# Editing a minibinder against a Thermincola MpsC domain protein

The target was the Na+-translocating membrane potential-generating system MpsC domain-containing protein from Thermincola.

Target sequence: MSSDVIKYYGHTLLANTKKFFKELFAKGPDQLNIKIYEDIIVMQFSGILRKVELELWEWQHTDTITAYRTSLFELKKKGFIAMVEETVGREIVHLTFHLDIPDNSAVCLVILNKPL

Starting binder: NLNPRFSDFSLEELKELIREKLEEAGFDPADFERFLASSGGSGSSLISTVRSFFIYLDEVAKESGLGSEKMNRKIFNLYQKFIKRVFN

Here is the predicted structure of the unmutated complex.
């Protein structure tokens, strides 16, 4: 897979992922970095919390935010998987989404069935 | 940064980095080494080692279940520090 093709998939995936998260959480990430190496996709999100969630965190309601976002992502996880698979033309064999409220960050790790 | 650079690591350097990060986070690297050995063909290349490490951490996170915020923060920080060193 040439470098230009990897850059194309990266840019398209970035746009689609931002849209997905904006639709899911009413706010997309302030920054999203996507790194692709063979069959691994690493997505790093920052600035993911809405203003109300930042206020709840300041009042030490972090567990509530974590539970809410984790549950909502799990509810829509199949839709996220389908979007990624359609975008890159591969099947996902493993996906991890890990949220850190105090850092206002998340990471998503995707393993594909074969390299792009 | 869409094309991470693995060329700066030998396989042995990558495995030592993983051991170091696991120890710093309070995990026993021997558990990962057993996981890697049981995964058939895993650990024979840079990419397969990274893949196995990510899968391993996800399994640890799931086994923690409703674990403390401290454990969640430890695993997240481990992901980020590793990604920074390997996928900069």
């Amino acid at each position: 897979m040439s470098s230009d093709v990897i850059k194309y998939y990266g840019h398209t995936l970035l746009a689609n992922t931002k849209k997905f998260f904006k639709e899911l959480f009413a706010k997309g990430p302030d920054q999203l970095n996507i790194k692709i190496y063979e069959d691994i996709i690493v997505m790093q999100f920052s600035g993911i919390l809405r203003k109300v969630e930042l206020e709840l965190w300041e009042w030490q309601h972090t567990d509530t935010i974590t539970a809410y976002r984790t549950s909502l992502f799990e509810l829509k996880k199949k839709g996220f998987i389908a979007m990624v698979e359609e975008t890159v033309g591969r099947e996902i064999v493993h996906l991890t989404f890990h949220l850190d409220i105090p850092d206002n960050s998340a990471v998503c790790l995707v393993i594909l069935n074969k390299p792009l | 940064n869409l094309n991470p650079r693995f060329s700066d690591f030998s396989l042995e350097e990558l495995k030592e980095l993983i051991r170091e990060k696991l120890e710093e986070a309070g995990f026993d690297p021997a558990d990962f080494e057993r996981f890697l050995a049981s995964s058939g063909g895993s650990g024979s290349s840079l990419i397969s080692t990274v893949r196995s490490f990510f899968i391993y951490l996800d399994e640890v996170a799931k086994e923690s279940g409703l674990g403390s915020e401290k454990m969640n923060r430890k695993i997240f920080n481990l992901y980020q520090k590793f990604i920074k060193r390997v996928f900069n």

All structures and changes in binding described here were predicted by computation, and none was checked by experiment.

## 1. Positions 47 and 51

I47→M/R51→M made the modelled interaction much weaker. In the binder's third helix, I47 had rested on target Y37 and I40, while R51 had paired with target D39 and leaned on I40 and I111. Methionine cannot form that salt bridge, but the mutant had no reliable pose, and neither edit could be blamed individually.

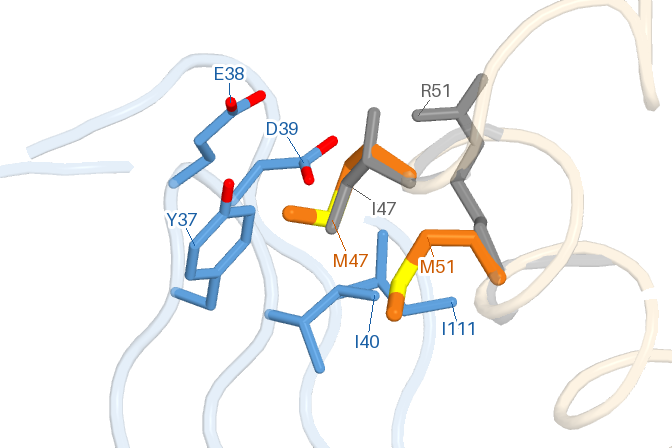
I47→M/R51→M overlaid on the earlier pose near target Y37, D39, I40 and I111, with old side chains gray, new ones orange and target residues blue. Only one of the repeated predictions is pictured each time, with dashes for its possible hydrogen bonds; the discussion ignores those that don't recur across predictions.

## 2. Positions 58 and 73

With D58→T/R73→D, the modelled interaction weakened sharply. Threonine preserved the third helix's hydrogen bonds to target H94 and T96. In the fourth helix, however, aspartate gave up R73's salt bridge to target D100 and its packing on P102, and binder N72 lost hold of target H98. The charge reversal seemed the likelier cause, though the edits came together.

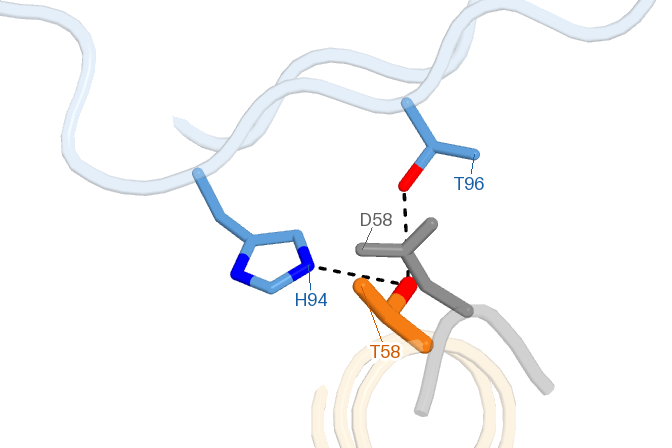
D58→T beside target H94 and T96.

## 3. Position 73

R73→E alone left the modelled interaction far weaker, with no dependable placement for the binder. Glutamate put a negative charge where arginine had complemented target D100, so repulsion plausibly added to the cost of removing arginine's contacts.

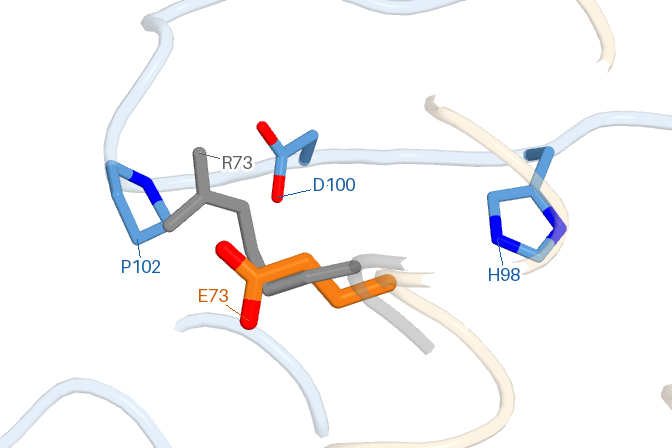
R73→E overlaid on the earlier pose near target H98, D100 and P102.

## 4. Positions 51 and 83

R51→L/I83→A also weakened the modelled interaction greatly. Leucine removed the charge facing target D39, and alanine shortened a fourth-helix side chain that had lain against target V42. Either could have mattered, and the pose was too uncertain to say more.

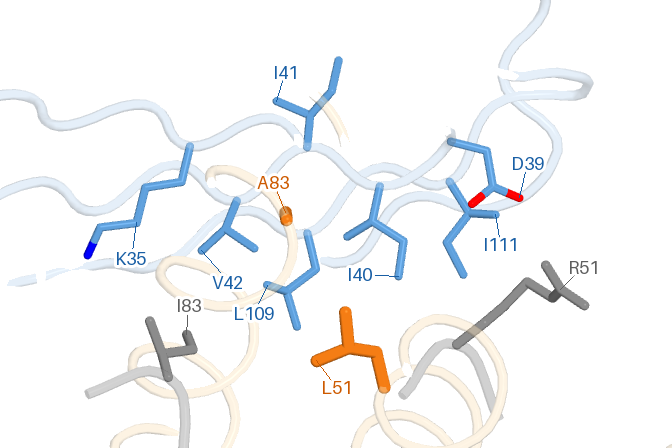
R51→L/I83→A overlaid on the earlier pose near target D39, I40, V42 and I111.

## 5. Position 61

After A61→N, the modelled interaction was about as strong as before. This third-helix alanine had only grazed target H98, and the longer asparagine settled against it. The added contact brought no evident benefit, so the starting design remained the current lead.

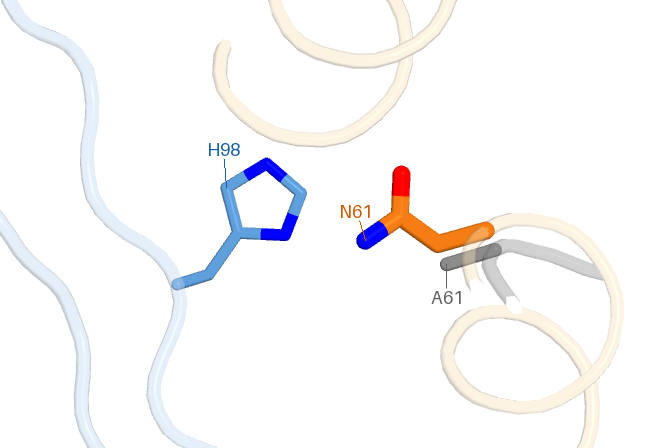
A61→N next to target H98.

## 6. Position 76

The modelled interaction got weaker with F76→T. From the fourth helix, the phenylalanine ring had spread across target H98, D100, D103, S105, A106 and V107, whereas threonine reached only H98 and D100. Binder N72 also lost its hydrogen bonds to H98, while I83 picked up target Q44. Threonine's branched side chain is a poor helix former, which may have contributed.

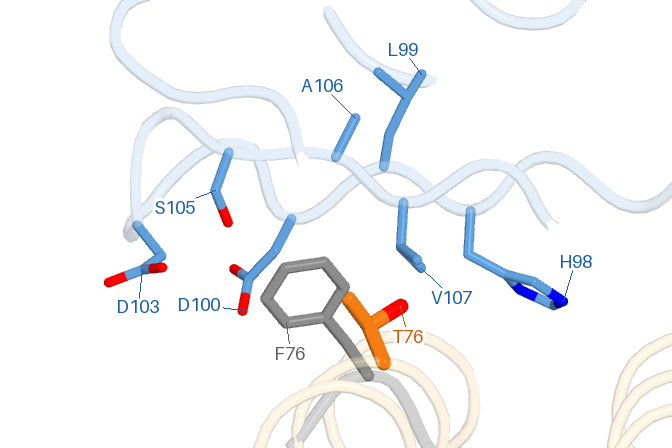
F76→T among target H98, D100, D103, S105, A106 and V107.

## 7. Position 73

R73→Q produced a much weaker modelled interaction. Glutamine found no lasting contact where arginine had engaged target D100 and P102, and binder N72 slipped off target H98. Since a neutral replacement fared badly too, repulsion could not be the whole story here. Arginine's reach and positive charge probably both helped.

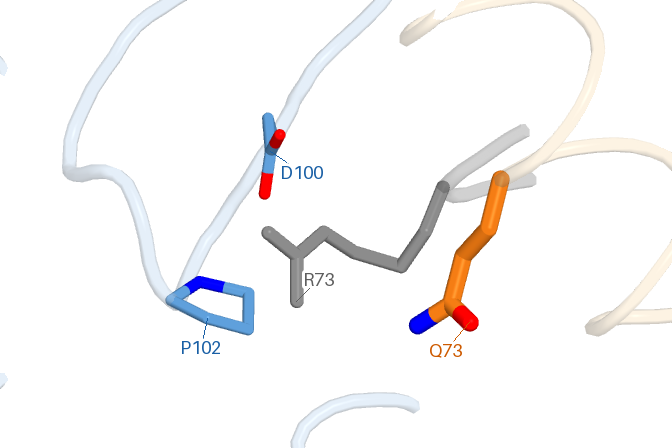
R73→Q near target D100 and P102.

## 8. Position 80

Q80→Y cut the strength of the modelled interaction substantially. The fourth-helix glutamine had hydrogen-bonded to target Q44, and tyrosine made no stable contact in its place. Binder Y79 gained packing on target T96, but N72 lost hydrogen bonds to H98 and the L99 backbone. A flexible amide apparently suited Q44 better than a rigid ring did.

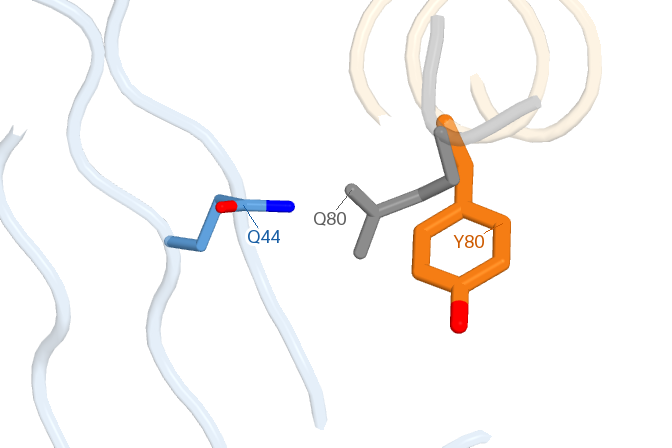
Q80→Y beside target Q44.

## 9. Position 58

D58→H weakened the modelled interaction. Aspartate had hydrogen-bonded to both H94 and T96 on a target strand. Histidine kept the bond to T96 but merely leaned against H94, suggesting that a compact side chain was better shaped to bridge them.

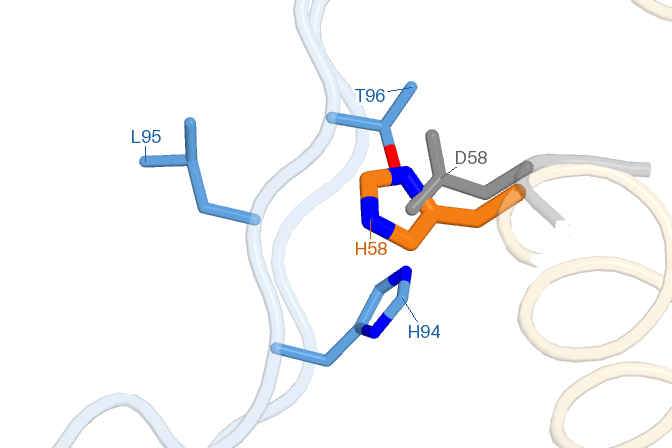
D58→H facing target H94, L95 and T96.

## 10. Position 76

With F76→A, the modelled interaction got stronger, and this mutant became the current lead. Of the ring's broad footprint, alanine retained only target H98, and binder N72 again lost bonds to that histidine. Elsewhere, binder E69, previously close to the like-charged target D63, now hydrogen-bonded to its backbone and to T62, while binder loop residue L66 met target E74.

A very small, helix-friendly residue may have let the binder settle against this target helix, a gain not seen with threonine.

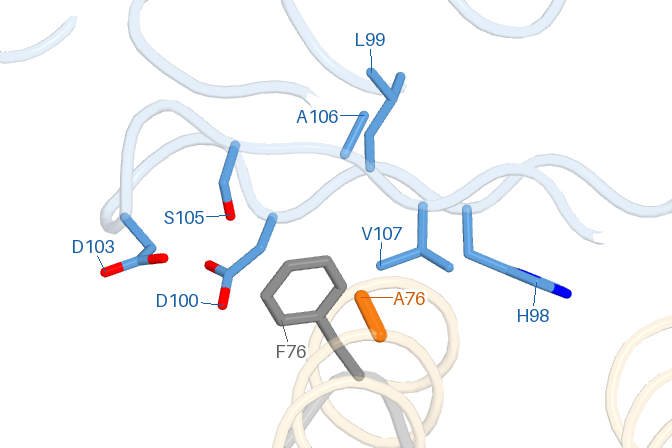
F76→A among target H98, D100, D103, S105, A106 and V107.

## 11. Positions 3 and 75

Against the current lead, N3→S/I75→V made the modelled interaction far weaker. Neither residue at position 3, in the binder's opening loop, held on to the target. In the fourth helix, the shorter valine lost I75's packing on target H98, and the newly gained contacts of binder L66 and E69 disappeared. That pointed toward position 75, without isolating it.

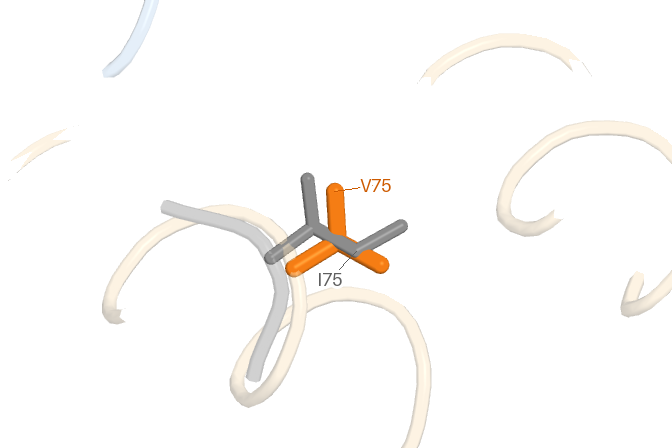
I75→V with the old binder overlaid on the new pose, and no target residue close enough to draw.

## 12. Positions 2 and 54

L2→N/F54→M made the modelled interaction much stronger and replaced the current lead, with A76 retained. In the opening loop, asparagine dropped L2's contact with target I6. In the third helix, F54 had sat on target I40 and L109, whereas methionine lay across H94, T96, L109 and I111. Its flexible, nonpolar chain may have followed the sheet better, although the credit belonged to the pair of edits.

Binder F6 also gained target I40, and binder R51 moved onto target V93, abandoning I111 and D39. The salt bridge to D39 was evidently dispensable in this mutant.

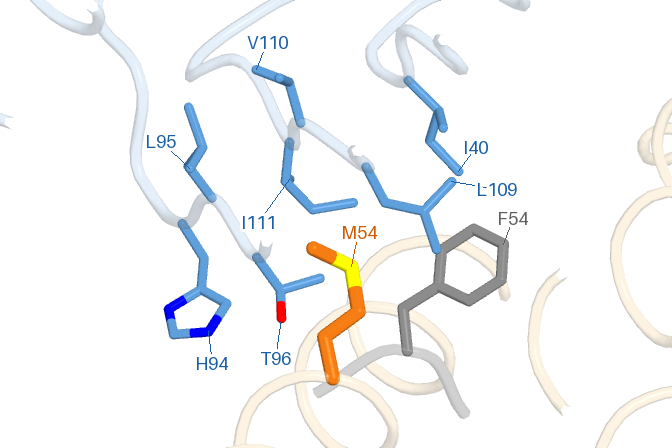
F54→M near target I40, H94, T96, L109 and I111.

## 13. Position 47

I47→V left the modelled interaction essentially unchanged and was not kept. Valine still touched target D39 but traded I40 for I111. Binder M54 added target L95 and N72 bonded to the L99 backbone, while binder E69 lost its bond to target T66 and R73 its salt bridge to D100. These shifts seemed to balance out.

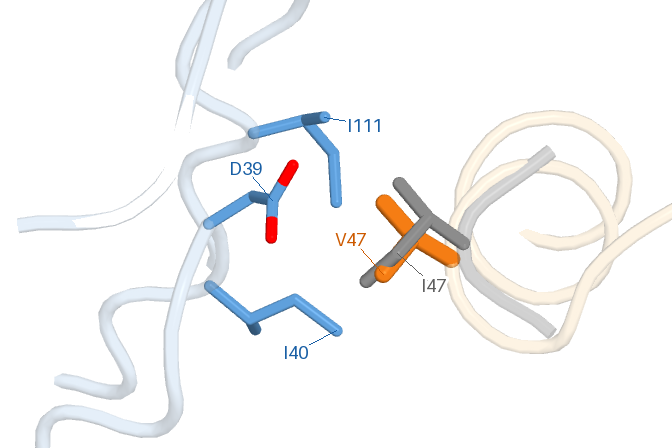
I47→V beside target D39, I40 and I111.

## 14. Position 50

A far weaker modelled interaction followed V50→H. This third-helix valine had made a hydrophobic contact with target I40. Histidine is larger and more polar and probably fitted poorly there, but the mutant gave no trustworthy pose to confirm it.

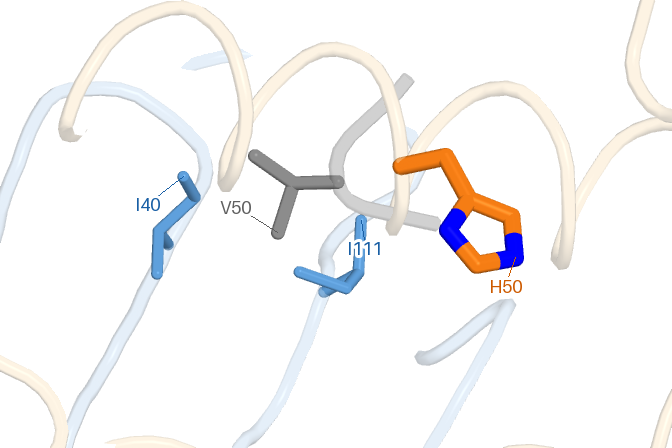
V50→H near target I40 and I111.

## 15. Position 76

A76→Y weakened the modelled interaction considerably. Tyrosine left target H98, covered D100, S105, A106 and V107, and hydrogen-bonded to D103. Meanwhile binder D58 lost a hydrogen bond to H98, and E69 let go of target D63. As with phenylalanine, a broad local footprint seemed to come at the expense of the fit nearby.

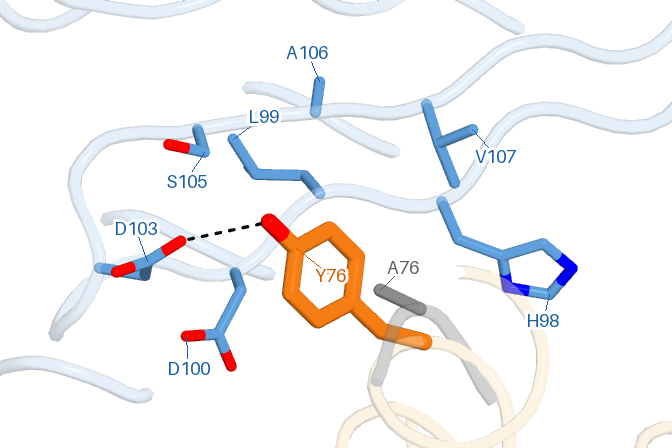
A76→Y among target H98, D100, D103, S105, A106 and V107.

## 16. Position 63

E63→K made no appreciable difference to the modelled interaction, and the current lead stood. Neither side chain at this third-helix position engaged the target steadily, which probably explained why reversing the charge was tolerated. Binder N72 gained a hydrogen bond to the target's L99 backbone, to little effect.

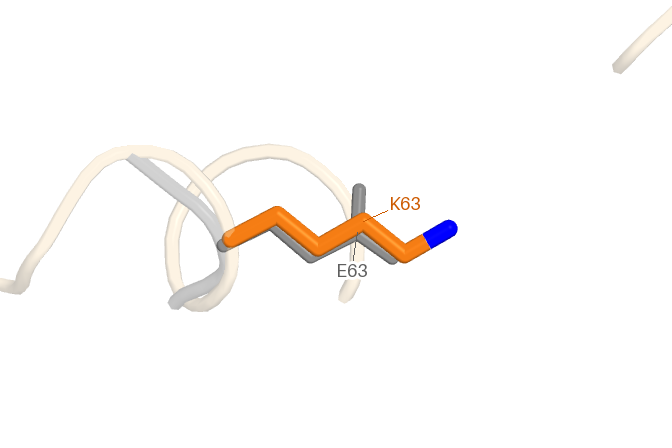
E63→K, with no target residue close enough to draw.

## 17. Positions 51 and 66

R51→Q/L66→I left the modelled interaction much weaker, and the binder could not be placed with confidence. In the current lead, R51 had rested on target V93, while L66 only brushed target T70 and E74. Those modest contacts did not explain so large a drop, and the two edits were not separated.

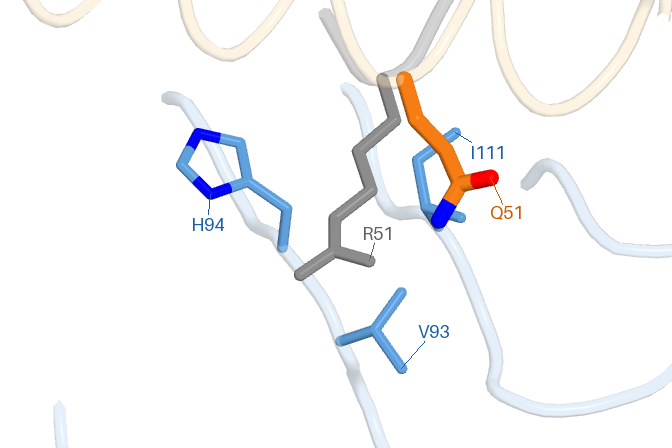
R51→Q overlaid on the earlier pose near target V93, H94 and I111.

## What this target wants from a binder

The best design was mutant 12, carrying L2→N/F54→M/F76→A. Its modelled interaction was far stronger than the starting design's, and its interface was predicted with confidence.

Final binder: NNNPRFSDFSLEELKELIREKLEEAGFDPADFERFLASSGGSGSSLISTVRSFMIYLDEVAKESGLGSEKMNRKIANLYQKFIKRVFN

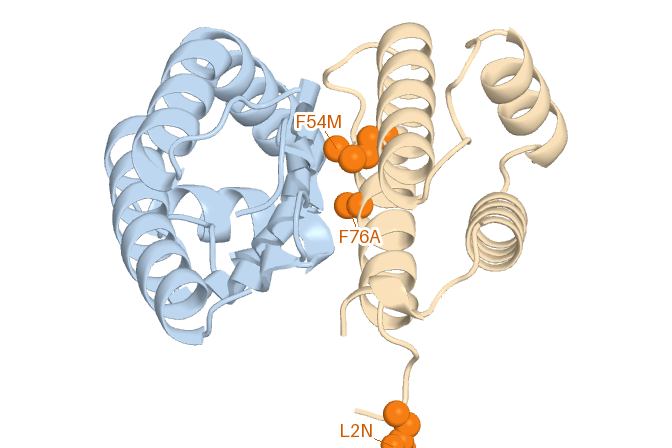
The final complex, with the target pale blue, the binder pale orange and side chains that differ from the start as orange spheres.

The predictions favored nonpolar coverage of the target's sheet. Binder F6, I47 and V50 gathered on target I40, M54 spanned the H94 to I111 patch, and Y79, I83 and F87 covered ground including target Y37, V42, V107 and L109. Valine was tolerated at binder position 47. Methionine at 54 was favored, though tested only alongside L2→N.

Among polar contacts, the predictions favored a compact hydrogen-bonding residue at binder position 58 for target H94, T96 and H98, arginine at 73 for target D100 and P102, and glutamine at 80 for target Q44. Alanine was the best residue tried at 76, with binder E69 bonding to target T62, D63 and T66 and binder N72 and I75 engaging H98.

They argued against acidic or neutral replacements for binder R73, histidine at 50 or 58, tyrosine at 80, and aromatic rings or threonine at 76. Keeping R51 and I75 also looked prudent, although both were changed only in paired edits. Position 76 offered the broadest lesson, since the side chain that touched the least of the target gave the strongest modelled interaction.